Designing a minibinder against TRM112-like protein

The target is the multifunctional methyltransferase subunit TRM112-like protein.

Target sequence: MKLLTHNMLTSHVQGVTKGYPLIIKATEVKVNELEFNAQFVSRMIPKLEWKALIQAAEWLGQSQDLPSTPKPNYESVEDFLRKVHRILLEVEVVEGCLQCPESGREFPISNGVPNLLLIEDE

Starting binder sequence: NPFLELMVEIFVSKGGMSESDFRRWMEENSGSPNFEDKFERLARSYFDEKGVELMFAARDAFIAQQ

Computed backbone of the complex, before any changes:
């Protein structure tokens, strides 16, 4: 699971009004080098739930000294964009689970793929 | 295609669609003149407004680098 994917995922467990961000309980994490794309990263940053991304990076020990909010003119700061690229796209949770912060419901991550599919009566 | 691989992960993670079904859907629809409408309808069937906004931002960012 990439952290961009994690930023989009919420819990839909019955009776949950705010299942976000999902708590990451990783058992295997890897970093996959990808070609850096400054334009992609700079366009994504305004749309991210930034605090959730920072929290996710901290849970994985991958915090990279990111600021609590993106600074003005971040688009011209290549070192910042490279840090976001690494956190957002290159860090991968291969094995573990995601946990709803409200209900405590756990969803497996297997082979880099989380599964939020609810089975009958969930 | 990095965008396709990202969308596969996101849609399969949410559930209700297999990887093979999503890849087939993309192959059948990505060249369609109404692809944007089709993709939006698919995304809204699985994600809330915020998830859809992030997904569109990723698509638009990927298109802009083409």

All structures and effects on binding described here are a computational model's estimates, presumably reasonable but not measured.

1. The starting binder is the first template, the design on which edits are made. It receives histidine in place of Glu9, glycine in place of Leu54 and lysine in place of Ala57. Glu9 forms a salt bridge with target Lys2 and hydrogen bonds to target Lys2 and Thr5; Leu54 and Ala57 both rest on target Met44 and Lys47, with Leu54 also reaching Asn7, Met8 and Leu48. The predicted consequence is that binding worsens. The binder cannot be placed reliably on the target, so no single edit can be blamed, and the template stays.

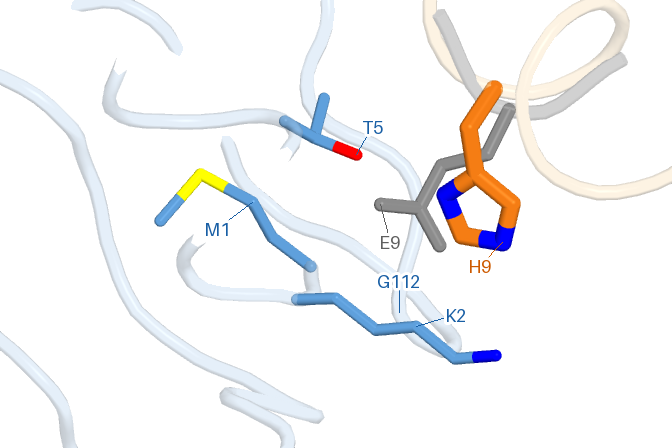
Histidine (orange) in place of binder Glu9 (gray), with target Met1, Lys2, Thr5 and Gly112 in blue. Here and below, any dashes link polar atoms that lie close in one sampled model; the text follows the consensus of the predictions, so the two can differ.

2. Consider glutamate in place of Ala64, a residue of the binder's fourth helix that lies against target Arg43. This edit tends to leave predicted binding alone. The glutamate forms a salt bridge with the arginine, but an exposed ion pair may gain little over the same charges surrounded by water. Ala64 is retained.

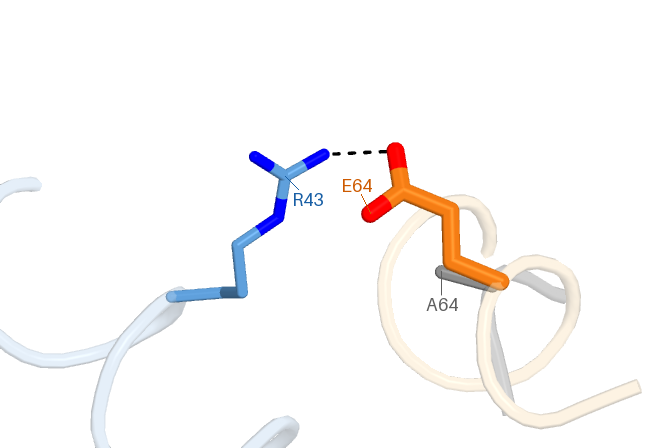
Glutamate in place of binder Ala64, with target Arg43.

3. This design has isoleucine in place of Ser13, which sits in the first helix, touches target Leu9 and Pro114, and shares a backbone hydrogen bond with target Leu116. The edit renders the binder far stickier toward the target in the model. Ile13 lacks that hydrogen bond but nestles against target Thr5, Leu9 and Pro114, a largely nonpolar patch that probably suits it better than a small hydroxyl side chain. The whole binder also shifts: its Phe3 reaches target Asn37 and Phe40, and its Leu6 reaches target Phe40, while its Lys50 and Leu54 give up some packing. This design becomes the template.

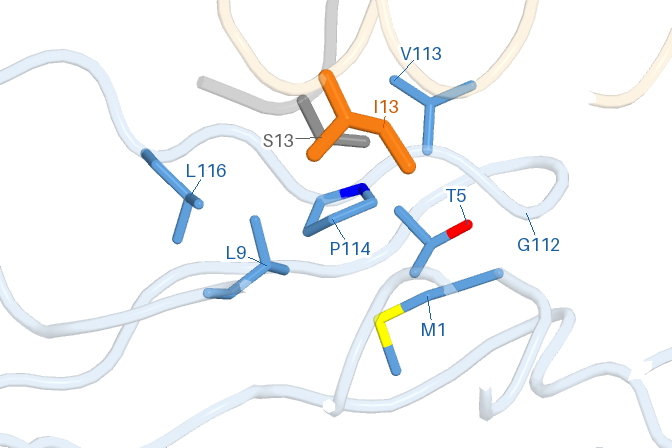
Isoleucine in place of binder Ser13, with target residues including Thr5, Leu9, Pro114 and Leu116.

4. It is leucine in place of Glu9 whose consequences are examined here. The glutamate lies along target Met1, Lys2 and Thr5, with its salt bridge and hydrogen bonds intact, though near the like charge of target Glu92. Predicted binding worsens sharply, and no dependable bound arrangement emerges. Leucine removes any repulsion but can neither pair with a lysine nor accept side-chain hydrogen bonds, which suggests that the polar contacts matter much more. Glu9 stays.

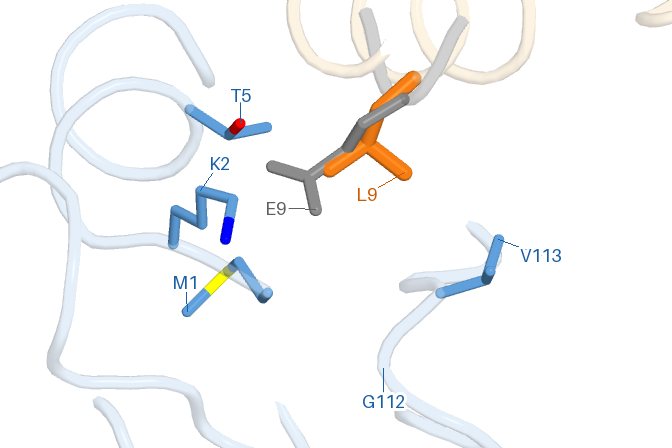
Leucine in place of binder Glu9, with target residues including Met1, Lys2 and Thr5.

5. Consider methionine in place of Lys14, tryptophan in place of Asp60 and tyrosine in place of Gln65. In the template, Lys14 leans on target Met8, Asp60 forms a salt bridge with target Arg43, and Gln65 grazes target Glu35. Together the edits are expected to worsen binding greatly. Met14 touches target Met8 and Leu9, Trp60 covers target Gln39, Phe40 and Arg43, and Tyr65 remains peripheral, while binder Ala57 loses contact with the arginine. The lost salt bridge is a plausible cost, although this design cannot separate the edits. None is kept.

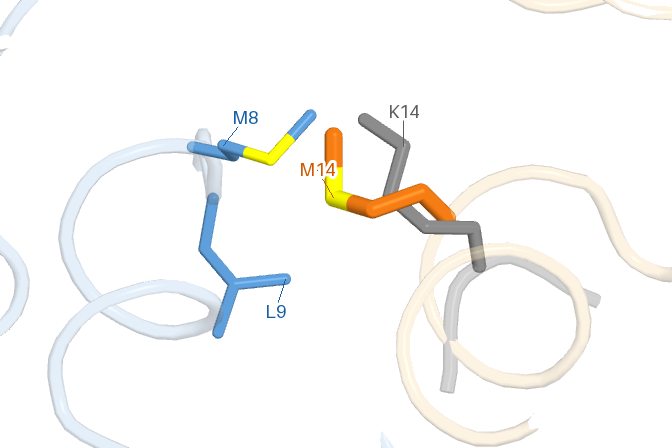
Methionine in place of binder Lys14, with target Met8 and Leu9.

6. This design carries leucine in place of Phe3, methionine in place of Leu6 and alanine in place of Lys50. Phe3 contacts target Asn37 and Phe40, Leu6 contacts target Leu4 and Phe40, and Lys50 pairs with target Glu49. The edits render the modelled binder far less sticky, and its position on the target becomes uncertain. Disturbed packing around target Phe40 is one possible reason, but there are no trustworthy new contacts to confirm it. The template is unchanged.

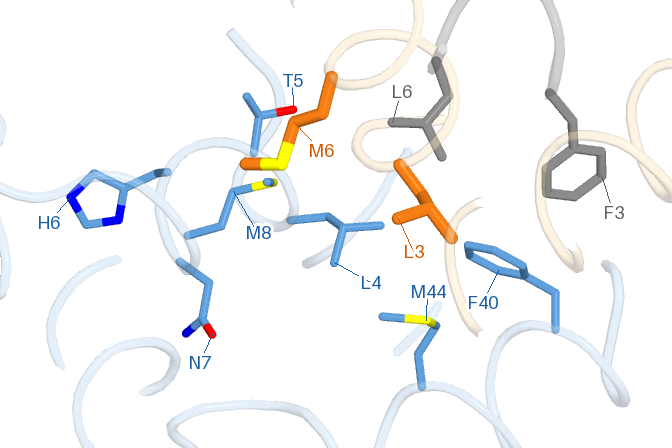
Methionine in place of binder Leu6 and leucine in place of Phe3, laid onto the template's pose, with target residues including Leu4, Met8 and Phe40.

7. The edits at issue here are valine in place of Leu6, lysine in place of Ile13 and aspartate in place of Ala57. Leu6 meets target Leu4 and Phe40, Ile13 meets target Thr5, Leu9 and Pro114, and Ala57 meets target Phe40 and Arg43. Computed binding worsens greatly, and the model settles on no convincing complex. Putting charges against nonpolar surfaces is generally costly, and valine has less reach than leucine, so any of the edits could contribute. All are set aside.

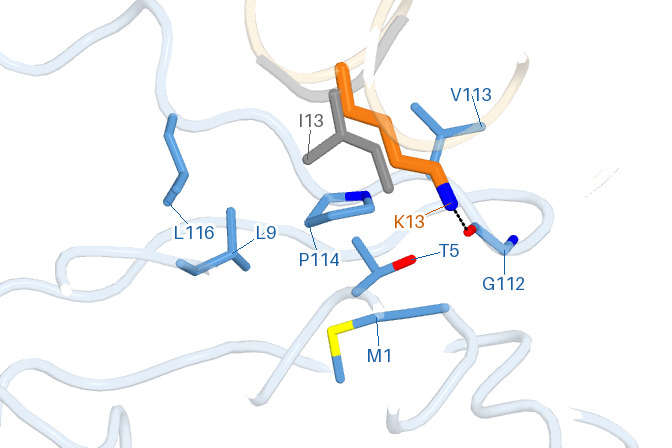
Lysine in place of binder Ile13, with target residues including Thr5, Leu9 and Pro114.

8. Consider threonine in place of Asp60, the fourth-helix residue that pairs with target Arg43. This edit is predicted to weaken binding severely. Thr60 only brushes the arginine and has no charge to offer it. Because the edit stands alone, it suggests that this salt bridge is an important part of the interface. Asp60 remains.

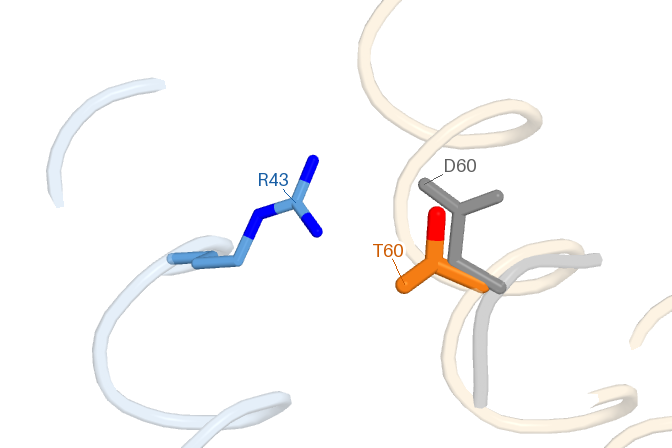
Threonine in place of binder Asp60, with target Arg43.

9. This design has methionine in place of Leu54, which projects from the fourth helix onto target Leu4, Met8 and Met44. The edit is predicted to make the binder stickier. Met54 keeps target Met8 and Met44 and exchanges Leu4 for Lys47 and Leu48. Meanwhile binder Ile10 picks up target Leu4, and binder Lys14 gains contact with target Leu9 and a hydrogen bond to the backbone of target Met8. The flexible, unbranched methionine may let both helices settle more closely. This design becomes the template.

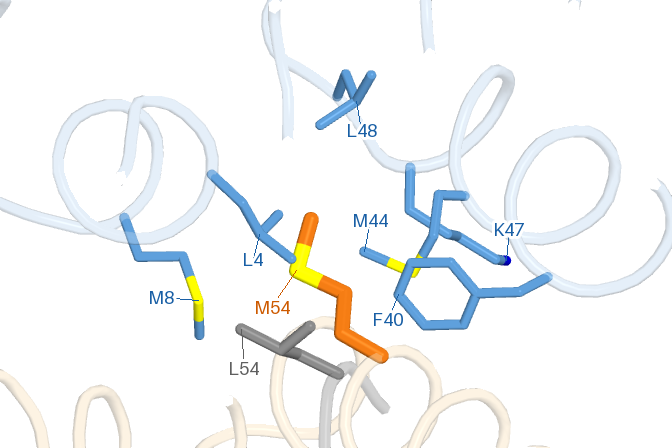
Methionine in place of binder Leu54, with target Leu4, Met8, Phe40, Met44, Lys47 and Leu48.

10. It is tyrosine in place of Phe3 that is tested here, early in the first helix, where the ring lies against target Asn37 and Phe40. Predicted binding holds. Tyr3 preserves that packing and adds a hydrogen bond to the asparagine, which perhaps only replaces bonds that both groups would make to water. The template keeps Phe3.

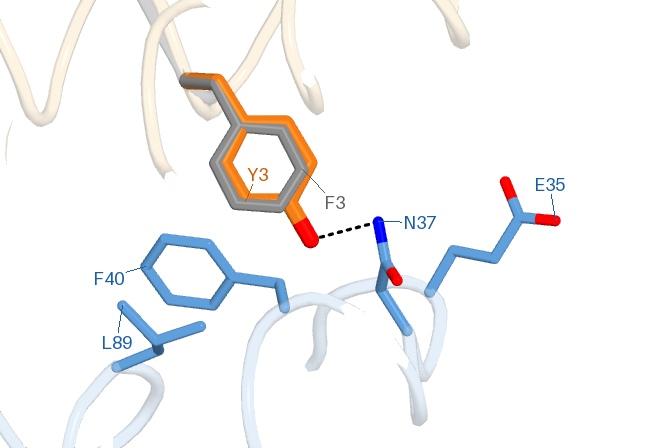
Tyrosine in place of binder Phe3, with target Glu35, Asn37, Phe40 and Leu89.

11. Consider isoleucine in place of Leu6, phenylalanine in place of Gly51 and tryptophan in place of Phe56. Leu6 sits among target Leu4, Phe40 and Leu89, whereas Gly51 and Phe56 only skim target Met8 and Arg43, respectively. The combination makes computed binding much worse and leaves the binder's placement in doubt. Altered branching at position 6 or added bulk at the other sites might spoil the fit, but the cause is unresolved. The template stands.

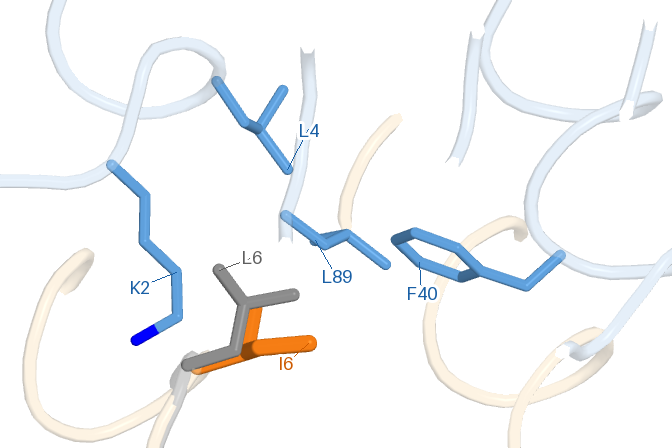
Isoleucine in place of binder Leu6, laid onto the template's pose, with target Lys2, Leu4, Phe40 and Leu89.

12. This design has tryptophan in place of Lys14, which lies across target Met8 and Leu9 and donates a hydrogen bond to the Met8 backbone. In the model, the edit renders the binder far less sticky. Trp14 touches target Leu9, His12 and Leu116 but loses its hold on Met8, and binder Ile10 parts from target Leu4. The rigid ring probably cannot reproduce the slender lysine's combination of packing and hydrogen bonding. Lys14 is retained.

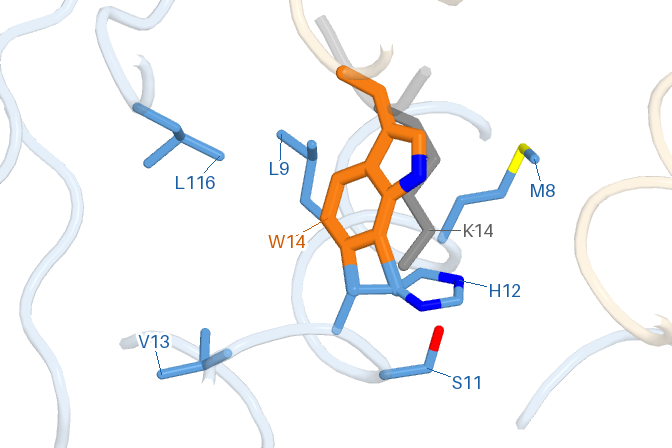
Tryptophan in place of binder Lys14, with target residues including Met8, Leu9, His12 and Leu116.

13. It is asparagine in place of Lys50 whose consequences are reported here. The lysine forms a salt bridge with target Glu49, rests on target Lys47 and hydrogen bonds to that residue's backbone. Binding is predicted to hold. Asn50 maintains the interactions with Lys47 but not the salt bridge, which therefore seems dispensable. The template keeps Lys50.

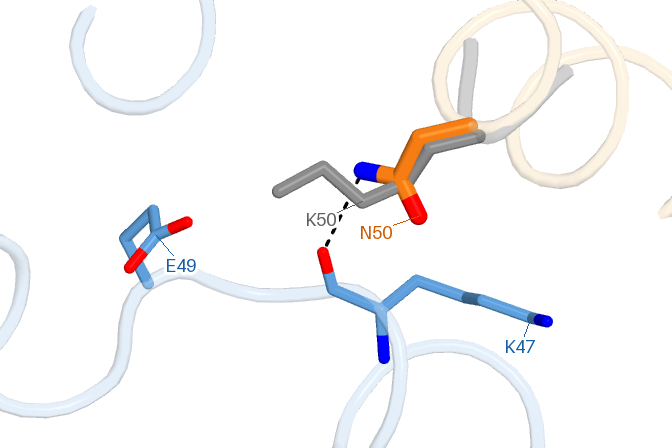
Asparagine in place of binder Lys50, with target Lys47 and Glu49.

14. Consider tryptophan in place of Lys14, glutamate in place of Phe56 and tyrosine in place of Ala61. Lys14 engages target Met8 and Leu9, Phe56 scarcely reaches target Arg43, and Ala61 abuts target Phe40. This set greatly worsens predicted binding. Trp14 stays against Met8 and Leu9 without the backbone hydrogen bond, Glu56 remains marginal, and Tyr61 spreads over target Asn37, Gln39 and Phe40. Binder Ile10 again loses target Leu4. Design 12 suggests that the tryptophan could suffice to explain the decline, leaving the effects of the other edits unknown. None is carried forward.

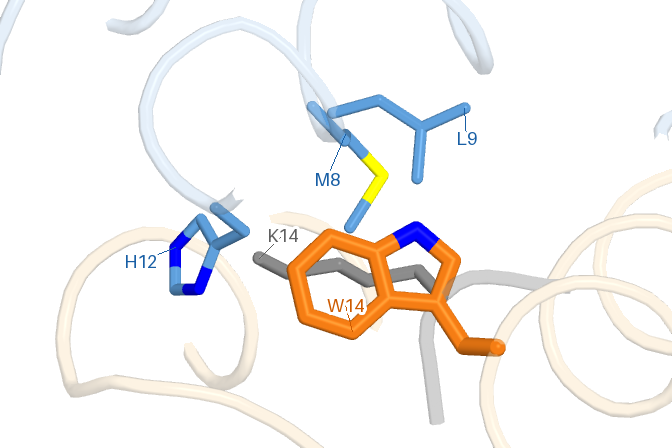
Tryptophan in place of binder Lys14, with target Met8, Leu9 and His12.

15. This design has phenylalanine in place of Ala58, a fourth-helix residue in only faint contact with target Phe40. The edit is expected to leave the binder much less sticky. Phe58 presses on target Leu4, Phe40 and Met44, but binder Leu6 moves from target Leu4 to Lys2, and binder Lys50 no longer rests on target Lys47. The ring suits the nonpolar chemistry here yet apparently crowds its neighbors out of position. Ala58 stays.

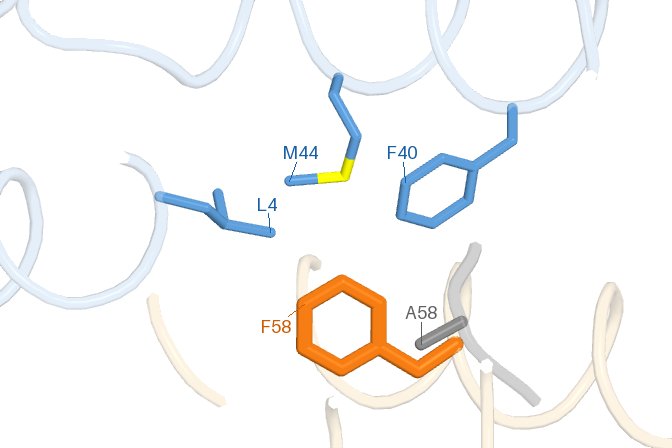
Phenylalanine in place of binder Ala58, with target Leu4, Phe40 and Met44.

16. It is tryptophan in place of Asp60, now without accompanying edits, that is examined at the salt bridge to target Arg43. Predicted binding worsens steeply, and the complex is too uncertain for new contacts to be read. Since small threonine and large tryptophan both fare poorly, the missing negative charge is a likelier cause than size. This edit could also account for the outcome of design 5. Asp60 is kept.

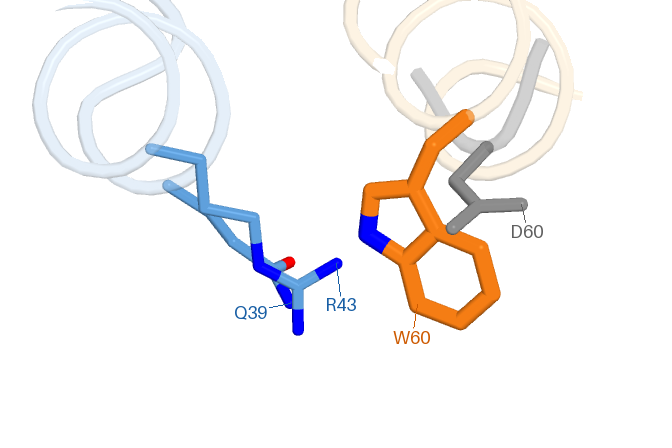
Tryptophan in place of binder Asp60, with target Gln39 and Arg43.

17. Consider tyrosine in place of Phe3, alanine in place of Phe56 and valine in place of Ala57. Phe3 touches target Asn37 and Phe40, Phe56 grazes target Arg43, and Ala57 lies on target Phe40 and Arg43. Together the edits improve predicted binding. Tyr3 adds its hydrogen bond to target Asn37, Ala56 makes no lasting contact, and Val57 extends the alanine's packing to target Met44 and Lys47, although binder Met54 loses target Leu48. Tyrosine alone changes little in design 10, so fuller packing by valine is an attractive explanation, but its effect cannot be separated from that of Ala56. This design becomes the template.

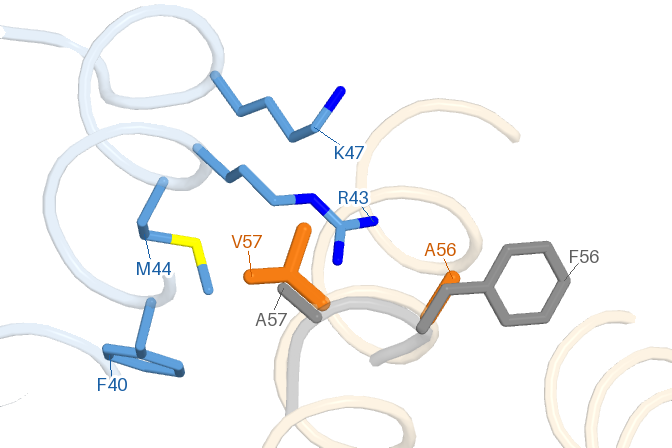
Valine in place of binder Ala57 and alanine in place of Phe56, with target Phe40, Arg43, Met44 and Lys47.

18. This design has serine in place of Pro2, which touches target Leu34 from the start of the first helix. The edit renders the modelled binder about as sticky as before. Ser2 hardly reaches the leucine, and binder Tyr3 loses its hydrogen bond to target Asn37, suggesting that neither interaction contributes much. Pro2 remains.

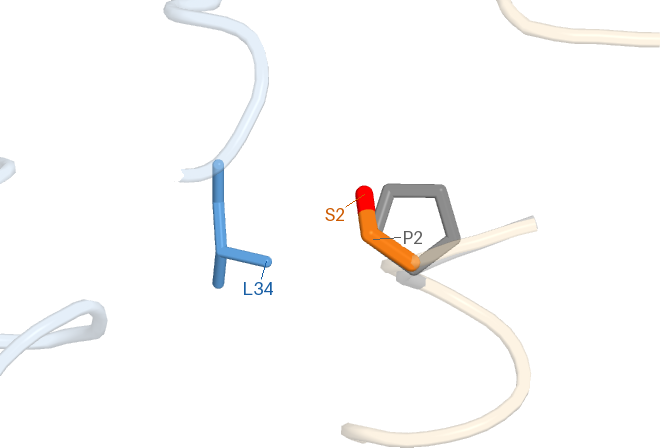
Serine in place of binder Pro2, with target Leu34.

19. It is threonine in place of Val57 that is tested here, amid target Phe40, Arg43, Met44 and Lys47. Computed binding holds. Thr57 loses contact with the lysine but retains the rest, probably because its branched shape closely resembles valine's. The template keeps Val57.

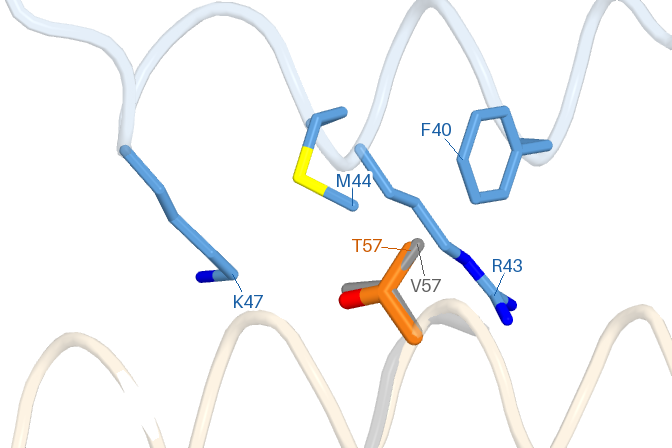
Threonine in place of binder Val57, with target Phe40, Arg43, Met44 and Lys47.

The best design overall is design 17, which has a confidently modelled interface and is predicted to bind far better than the starting binder. It carries tyrosine in place of Phe3, isoleucine in place of Ser13, methionine in place of Leu54, alanine in place of Phe56 and valine in place of Ala57.

Final binder sequence: NPYLELMVEIFVIKGGMSESDFRRWMEENSGSPNFEDKFERLARSYFDEKGVEMMAVARDAFIAQQ

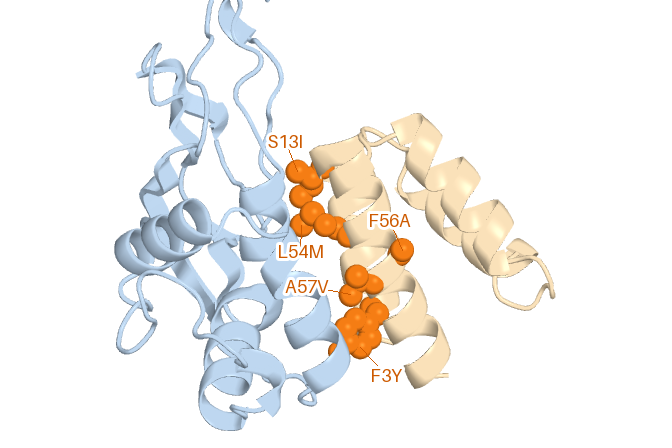
The final complex, with the target in pale blue, the binder in pale orange and the side chains that differ from the start as orange spheres.

Against this target, the predictions favor a binder whose first and fourth helices present closely fitted nonpolar side chains. The clearest preferences are isoleucine at position 13, against target Thr5, Leu9 and Pro114, and methionine at position 54, against target Met8, Met44 and Lys47. Binder Leu6 and Ile10 fill out the surface around target Leu4. Beside target Phe40, either phenylalanine or tyrosine serves at position 3, and either valine or threonine at position 57.

The predictions also favor particular polar anchors: Glu9 for target Lys2 and Thr5, Asp60 for target Arg43, and Lys14 for the backbone of target Met8. Salt bridges from binder positions 50 and 64 appear to matter little, as does the packing at position 2. The edits to avoid are those that remove the acid at position 9 or 60, or put a large aromatic ring at position 14 or 58, where new contacts come at the expense of existing ones and predicted binding falls sharply.